# A Minibinder Against a RidA Family Protein: A Study in Recognition

The target is a RidA family protein from Bacteroidota.

Target sequence: MKSQLIQSIQNLEKVIKEAGYESKNIVRLNIYTTSSAEFFNCFNIFQNWITKHQIKQASTVLEITSLFETLKIELEATVVK

Starting binder, a minibinder: GLKRYLLYIEKEFEDGTSMSLEAIVDEDKLKKQLKTFALFVIQLAKVDLKKKGKSEKTIKRAEEELEKKFNSLSDDELEKALKEDYGVKIVEV

Predicted starting complex, target first:
């Protein structure tokens, strides 16, 4: 879980930057995970990222049965301005 | 068939940000999912204290106290505490 969370954050930052936005522009963040418990055991990584970039968002954690191939976590962001 | 439940909690922080957890589970998995919600309640408390400017030492102490509290509860006591004291909603669907 931990390494996938770090990679998912990096991928999201790259996509946001390529679209002409910054991480601080995130207004909503959905977290899809096959294990909420594993995510909460490394939640400090996620929260430190939120704090570092001064992200002020509504976020929802959703536990789902499966993701693409071997993924345990996927991040989806809505950005404004 | 088994009864199904929607479990839901949302916390709004003083800065207007929010975080929620949502799950749909069969009744035979309800106890396990409540333990996951207890973990989330602990994370919400840590975020809240951090936004209030509390030290890492204070946040760690609060985390340990909540872990001890929840681990000392039976499954029925945990469900009651999460619903009554921490705002977890449990709805049959």

Every structure and every change in binding described here was computed by a predictive model; none was measured in a laboratory.

## S20M

Ser20 sits in the binder's second strand. Its backbone pairs with target Ser59 and Val61, and it also hydrogen-bonds to target Thr60. The mutation replaces this small polar residue with a long, apolar methionine.

The outcome of S20M is a predicted loss of binding to the target. The model cannot place the variant with confidence, so its new contacts cannot be read. Size is a plausible reason: methionine needs far more room than serine. The starting design remains the current lead.

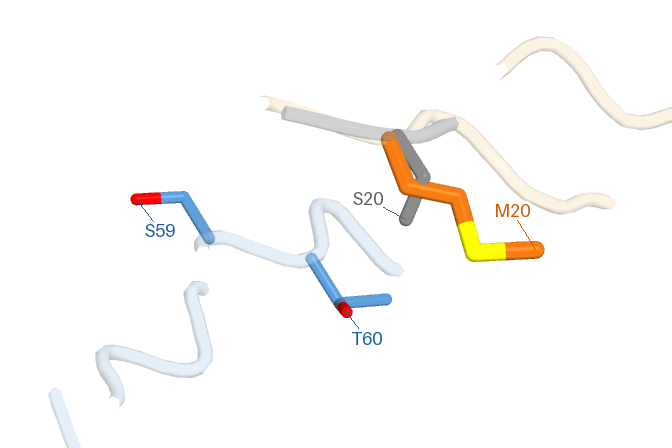
Close-up of S20M with target residues Ser59 and Thr60; the old side chain is gray, the new one orange and the target's residues blue. Each close-up shows one of several predicted models, with close polar atoms joined by dashes; the discussion ignores those that don't recur across predictions.

## T17S

Thr17, near the start of the same binder strand, rests against target Lys56 and Gln57. Serine keeps the hydroxyl but removes a methyl group.

The T17S variant's affinity for the target is estimated to be higher than that of the starting design. Ser17 still touches target Lys56 but no longer reaches Gln57, so the contacts alone do not explain the gain. A smaller side chain may simply fit more easily here. T17S is carried forward into the current lead.

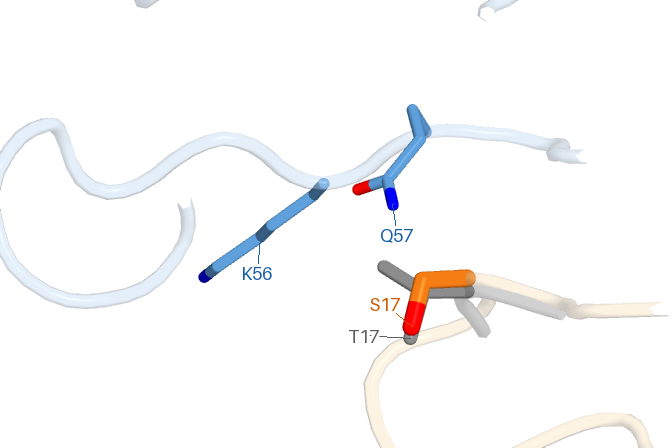
Close-up of T17S with target residues Lys56 and Gln57.

## D15E and L39F

Two mutations come together. Asp15, in a binder loop, lies against target Lys56; glutamate keeps its negative charge on a longer side chain. Leu39, in the binder's first helix, packs against target Ala37 and Phe40; phenylalanine is larger and aromatic.

If D15E and L39F were made, binding of this binder to the target would probably be severely compromised. No trustworthy arrangement emerges for the variant, so the loss cannot be assigned to either mutation. The added bulk at position 39 is one possible cause. The current lead stands.

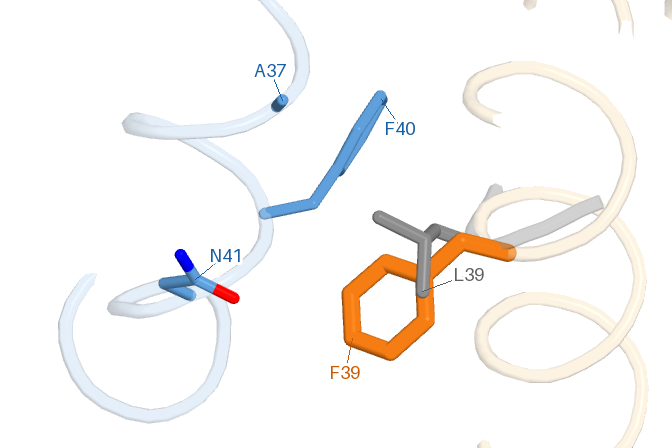
Close-up of L39F with target residues Ala37, Phe40 and Asn41.

## M19Q, S20I and Q43S

Binder Met19 packs on target Phe43 and Phe46. Binder Ser20 pairs through its backbone with target Ser59 and Val61, and its side chain hydrogen-bonds to Thr60 and to the backbone of Ser59. Binder Gln43, on the first helix, lies against target Phe43. The candidate makes position 19 polar, position 20 branched and apolar, and position 43 smaller.

The outcome of M19Q, S20I and Q43S is a large predicted loss of binding to the target. The modelled pose is too uncertain to show which contacts survive. Putting a polar glutamine where methionine met two phenylalanines probably contributes, though the three mutations are not separated. The current lead is unchanged.

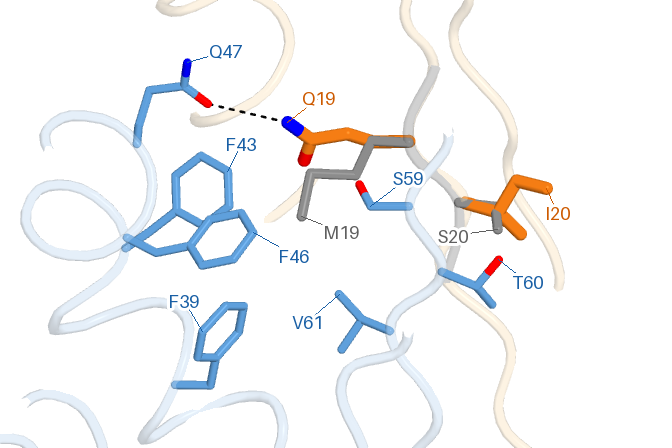
Close-up of S20I and M19Q with target residues Phe39, Phe43, Phe46, Gln47, Ser59, Thr60 and Val61.

## S18W, S20T and K50N

Binder Ser18 works through its backbone, hydrogen-bonding with target Gln57 and Ser59. Ser20 has the contacts just described. Lys50, on the first helix, only grazes target Asn48 and Thr51. The candidate introduces a large tryptophan, a threonine and a shorter, uncharged asparagine.

The affinity of the S18W, S20T and K50N variant for the target is estimated to be far lower than that of the current lead. Trp18 keeps its strand pairing and gains contact with target Ala58. Thr20 also stays paired and packs on target Thr60, but the side-chain hydrogen bonds of Ser20 are gone. Elsewhere, binder Met19 loses target Phe46 and binder Val47 loses target Phe43. Tryptophan's bulk may disturb the strand, but no single mutation can be blamed. The lead is retained.

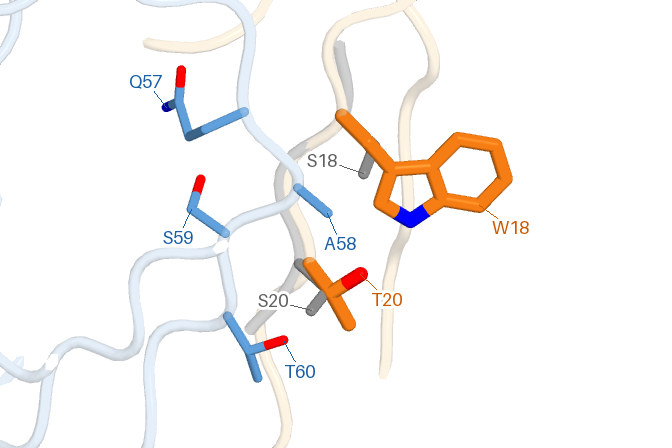
Close-up of S20T and S18W with target residues Gln57, Ala58, Ser59 and Thr60.

## S20A and L21N

Ser20 is again the paired, hydrogen-bonding residue opposite target Ser59, Thr60 and Val61. Its neighbor Leu21 packs on target Phe40 and Val61. Here alanine removes the hydroxyl at position 20, and asparagine brings a polar side chain to position 21.

If S20A and L21N were made, binding of this binder to the target would probably be greatly improved. Ala20 keeps both backbone pairings and packs on target Thr60; Asn21 keeps target Phe40 but gives up Val61. Binder Met19 again loses Phe46 and Val47 loses Phe43, so those losses need not be damaging. Alanine's small size probably suits the paired strand, but the credit is shared. Both mutations join the current lead.

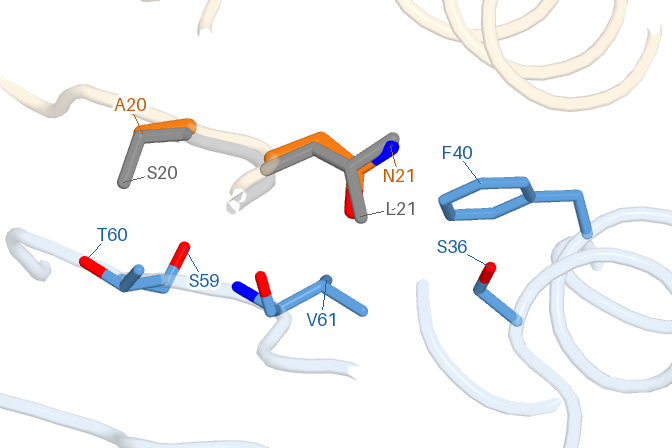
Close-up of S20A and L21N with target residues Ser36, Phe40, Ser59, Thr60 and Val61.

## A20P, E22A and L39Y

Binder Ala20 pairs with target Ser59 and Val61 and touches Thr60. Binder Glu22 pairs through its backbone with target Val61 and Glu63. Binder Leu39 packs on target Ala37 and Phe40. The candidate places proline, alanine and tyrosine at these positions.

The outcome of A20P, E22A and L39Y is a large predicted loss of binding to the target. The variant has no reliably modelled interface. Proline lacks the backbone N–H that strand pairing uses, a likely but not isolated cause. The current lead stays in place.

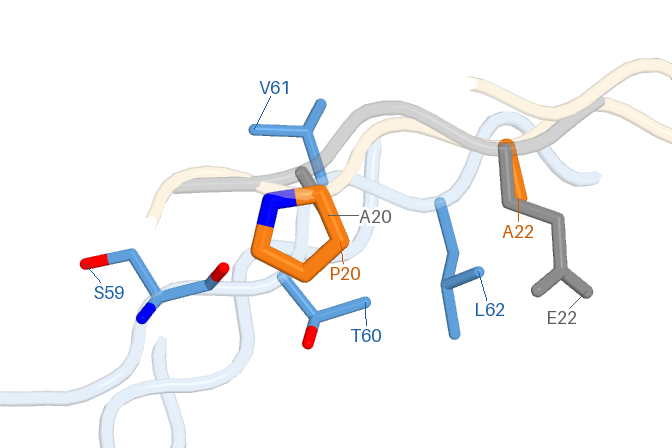
Close-up of A20P and E22A with target residues Ser59, Thr60, Val61 and Leu62.

## D15E and S17N

Binder Asp15 now makes only slight contact with target Lys56, while binder Ser17 packs on the same lysine. The mutations lengthen the acid and replace serine with the larger asparagine.

The affinity of the D15E and S17N variant for the target is estimated to be far lower than that of the current lead. The binder shifts on the target, and neither new residue keeps a steady contact. Binder Ser18 loses its backbone hydrogen bonds with Gln57 and Ser59. Compensation appears elsewhere: binder Asn21 hydrogen-bonds to the backbone of target Val61, and Glu22 forms a salt bridge with target Arg28 and pairs with Ser59. The larger side chains may dislodge this edge, though which one matters more is unknown. Neither is kept.

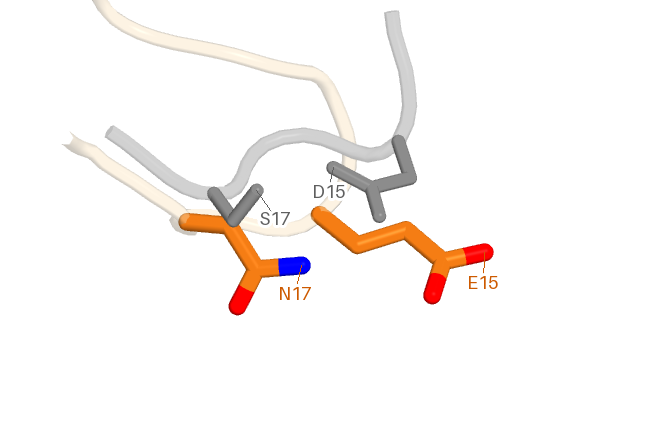
Close-up of S17N and D15E, with the old binder laid onto the new pose; no target residue is close enough to be drawn.

## A20V

This mutation stands alone. Binder Ala20 pairs with target Ser59 and Val61 and packs on Thr60; valine is a larger, branched apolar residue.

If A20V were made, binding of this binder to the target would probably be compromised. Val20 keeps every listed contact, so the contacts do not account for the loss. Valine's extra bulk is the simplest inference. Ala20 remains in the lead.

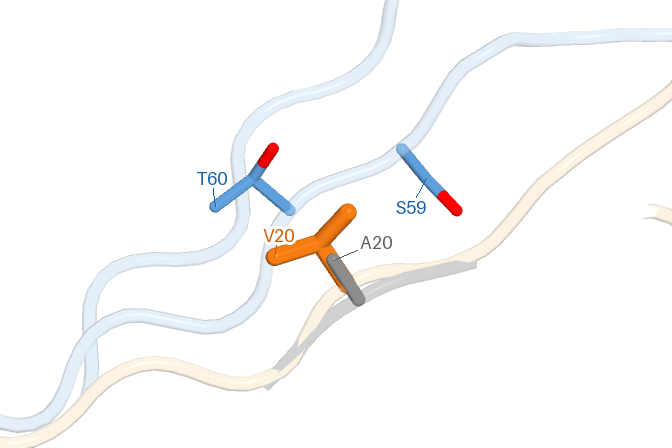
Close-up of A20V with target residues Ser59 and Thr60.

## D15W and Q43Y

Binder Asp15 lightly touches target Lys56, and binder Gln43 packs on target Phe43. Both positions receive large aromatic residues.

The outcome of D15W and Q43Y is a large predicted loss of binding to the target. With no dependable pose, the contacts offer no explanation, and the two effects cannot be divided. The current lead is kept.

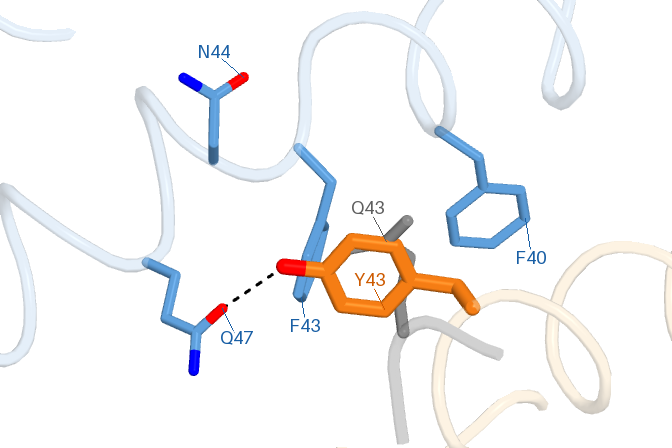
Close-up of Q43Y with target residues Phe40, Phe43, Asn44 and Gln47.

## E22R, L39V and K50R

Binder Glu22 pairs through its backbone with target Val61 and Glu63. Leu39 packs on target Ala37 and Phe40, and Lys50 makes marginal contact with Asn48 and Thr51. The candidate reverses the charge at position 22, shortens the apolar side chain at 39 and exchanges one positive residue for another at 50.

The affinity of the E22R, L39V and K50R variant for the target is estimated to be lower than that of the current lead. Arg22 retains pairing with target Val61 but not Glu63, Val39 only skims Phe40, and Arg50 has no steady contact. Valine's shorter reach probably weakens the helix's packing, but the mutations are not tested apart. All three are set aside.

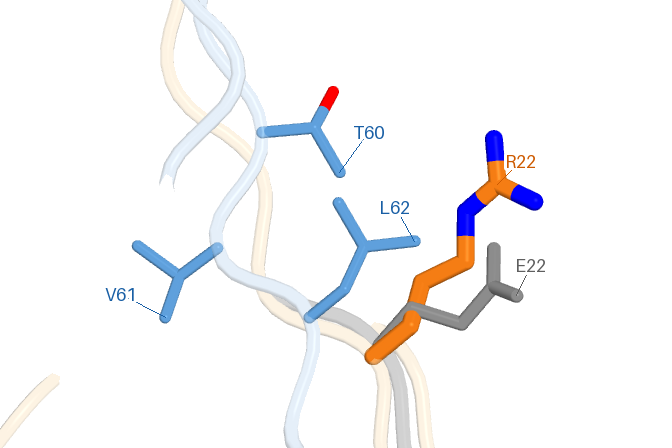
Close-up of E22R with target residues Thr60, Val61 and Leu62.

## S18T, L39M and I59V

Binder Ser18 makes backbone hydrogen bonds with target Gln57 and Ser59. Binder Leu39 packs on target Ala37 and Phe40. Ile59, in the binder's second helix, has no steady contact with the target. The candidate makes three modest substitutions.

If S18T, L39M and I59V were made, binding of this binder to the target would probably be improved. Thr18 and Met39 keep the contacts of their predecessors, and Val59 remains away from the target. The contacts therefore do not explain the gain, which belongs to the set. All three mutations enter the current lead.

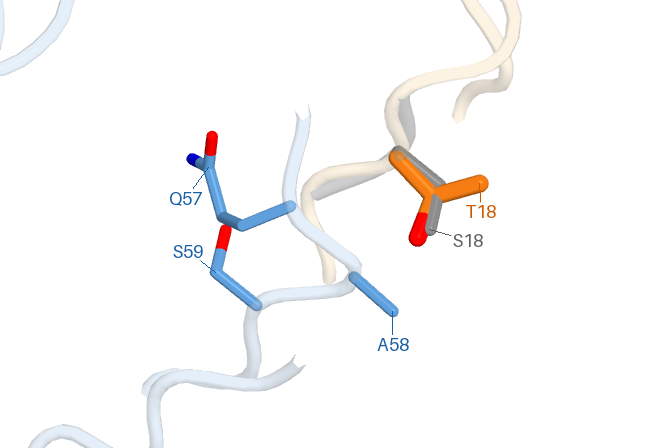
Close-up of S18T with target residues Gln57, Ala58 and Ser59.

## T36Y

Binder Thr36, near the start of the first helix, packs on target Ser36, Ala37 and Phe40. Tyrosine replaces it with a much larger aromatic residue.

The outcome of T36Y is a large predicted loss of binding to the target. Tyr36 still touches Ser36 and Ala37 but loses Phe40. Binder Asn21 also loses Phe40, and binder Glu22 loses its pairing with target Glu63. Tyrosine is probably too bulky for this spot. Thr36 stays.

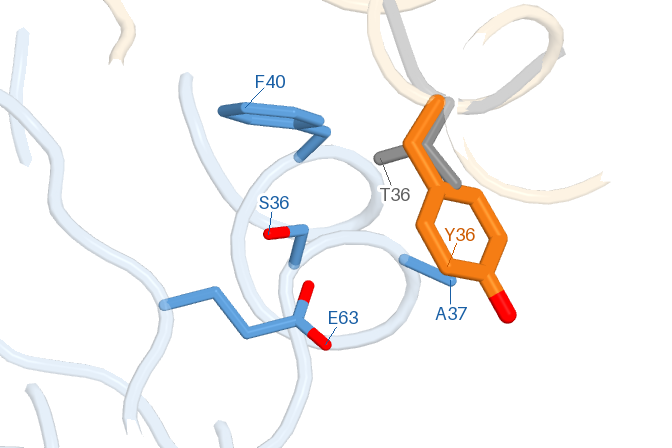
Close-up of T36Y with target residues Ser36, Ala37, Phe40 and Glu63.

## D15F, A20V and M39E

Binder Asp15 packs on target Lys56, Ala20 pairs with Ser59 and Val61 while touching Thr60, and Met39 packs on Ala37 and Phe40. The candidate puts an aromatic residue at 15, valine at 20 and a negative charge at 39.

The affinity of the D15F, A20V and M39E variant for the target is estimated to be far lower than that of the current lead. Its placement is too doubtful for contacts to be compared. A charged glutamate is a poor match for apolar Ala37 and Phe40, a likely contributor among three. The lead does not change.

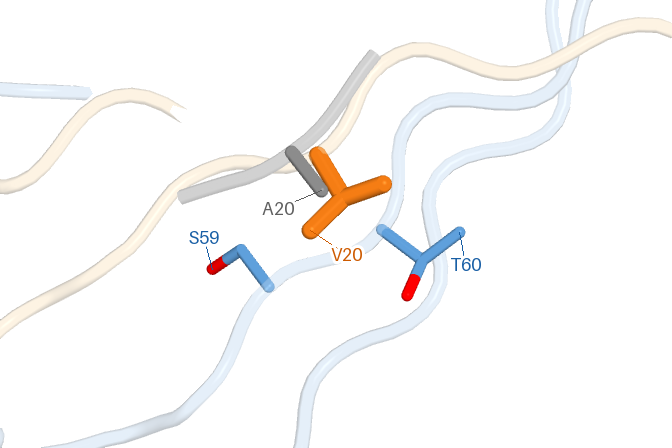
Close-up of A20V with target residues Ser59 and Thr60.

## T36H and Q43F

Binder Thr36 packs on target Ser36, Ala37 and Phe40; binder Gln43 packs on target Phe43. Histidine and phenylalanine are both larger.

If T36H and Q43F were made, binding of this binder to the target would probably be severely compromised. The model settles on no convincing pose. Bulk at position 36 may again be unwelcome, but Q43F could share the blame. Both original residues remain.

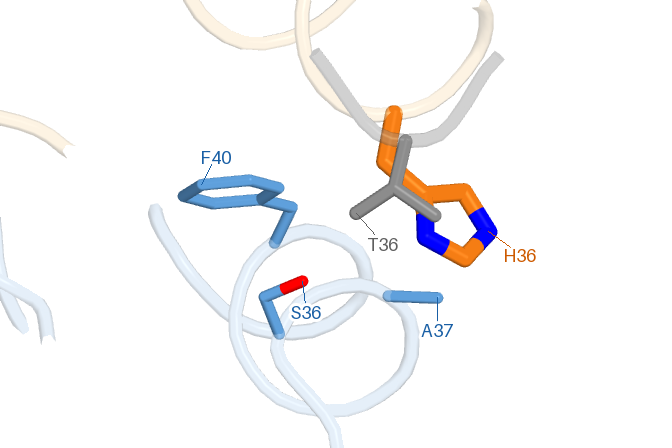
Close-up of T36H with target residues Ser36, Ala37 and Phe40.

## T18D and F40W

Binder Thr18 makes backbone hydrogen bonds with target Gln57 and Ser59. Binder Phe40, on the first helix, packs on the target's own Phe40. The mutations bring a negative charge to the strand and a larger aromatic residue to the helix.

The outcome of T18D and F40W is a large predicted loss of binding to the target. Yet Asp18 keeps its backbone bonds and adds Ala58, while Trp40 touches target Phe39, Phe40, Phe43 and Val61. Binder Gln43 gains target Phe40, whereas Asn21 loses it and Met39 loses Ala37. More contacts do not mean better predicted binding, and these do not explain the result. The current lead holds.

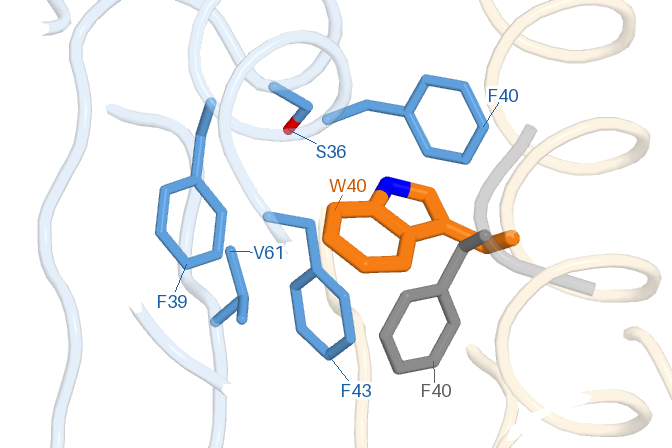
Close-up of F40W with target residues Ser36, Phe39, Phe40, Phe43 and Val61.

## D15W and K46S

Binder Asp15 packs on target Lys56. Lys46, on the first helix, has no steady target contact. Tryptophan and serine remove a negative and a positive charge respectively.

The affinity of the D15W and K46S variant for the target is estimated to be far lower than that of the current lead. No confident interface can be described. Losing the negative charge beside target Lys56 may contribute, but the pairing with K46S leaves this unproven. Neither mutation is adopted.

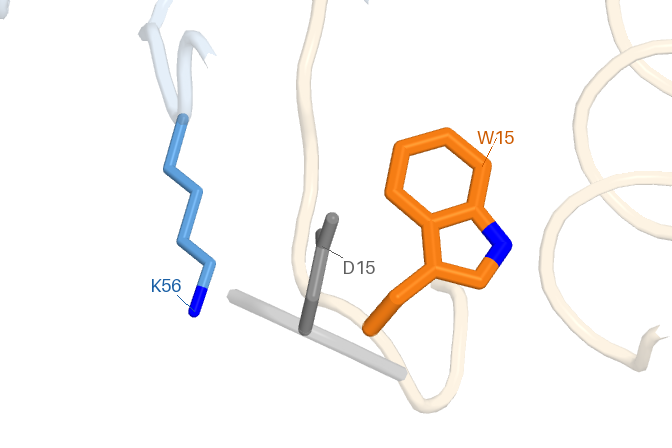
Close-up of D15W with target residue Lys56, the variant laid onto the earlier design's pose.

## The final design

The overall best is the lead formed with S18T, L39M and I59V, which also carries T17S, S20A and L21N. Its predicted binding is far better than the starting design's, and its interface is modelled with confidence.

Final binder sequence: GLKRYLLYIEKEFEDGSTMANEAIVDEDKLKKQLKTFAMFVIQLAKVDLKKKGKSEKTVKRAEEELEKKFNSLSDDELEKALKEDYGVKIVEV

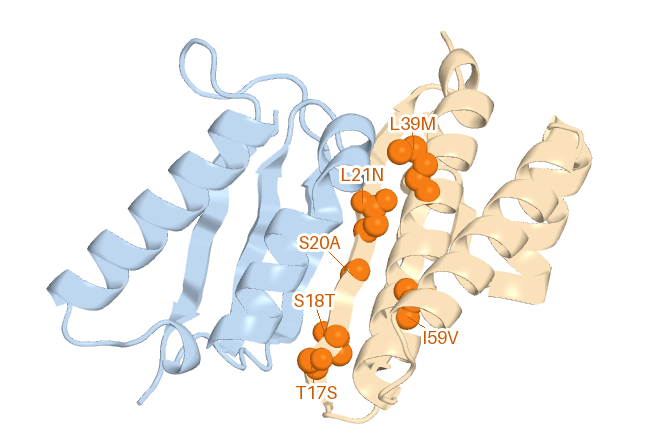
The whole final complex, with the target pale blue, the binder pale orange and the side chains that differ from the start shown as orange spheres.

## What this target wants from a binder

The predictions favor a binder strand, residues 17 to 22, that pairs by backbone with target residues 57 to 63, beside a helix that packs on target Ala37, Phe40 and Phe43.

On the strand, small side chains do best. Serine at 17 is favored over threonine on its own evidence. At 20, alanine is favored over valine, also in isolation, and methionine fared worse than the original serine; proline, isoleucine and threonine appeared only in losing combinations. Threonine at 18 and asparagine at 21 belong to winning sets, so their separate value is unproven.

On the helix, position 36 favors threonine, with tyrosine clearly disfavored. Position 39 favors a flexible apolar residue such as methionine or leucine; valine, aromatic and charged replacements all came in losing combinations. Retaining Phe40 and Gln43 is the cautious choice, since every change tried there accompanied a loss.

In the loop, Asp15 beside target Lys56 is best left alone: even glutamate, which keeps the charge, appeared only in losing sets. Above all, avoid adding bulk merely to gain contacts, because a fuller interface can still be predicted to bind worse.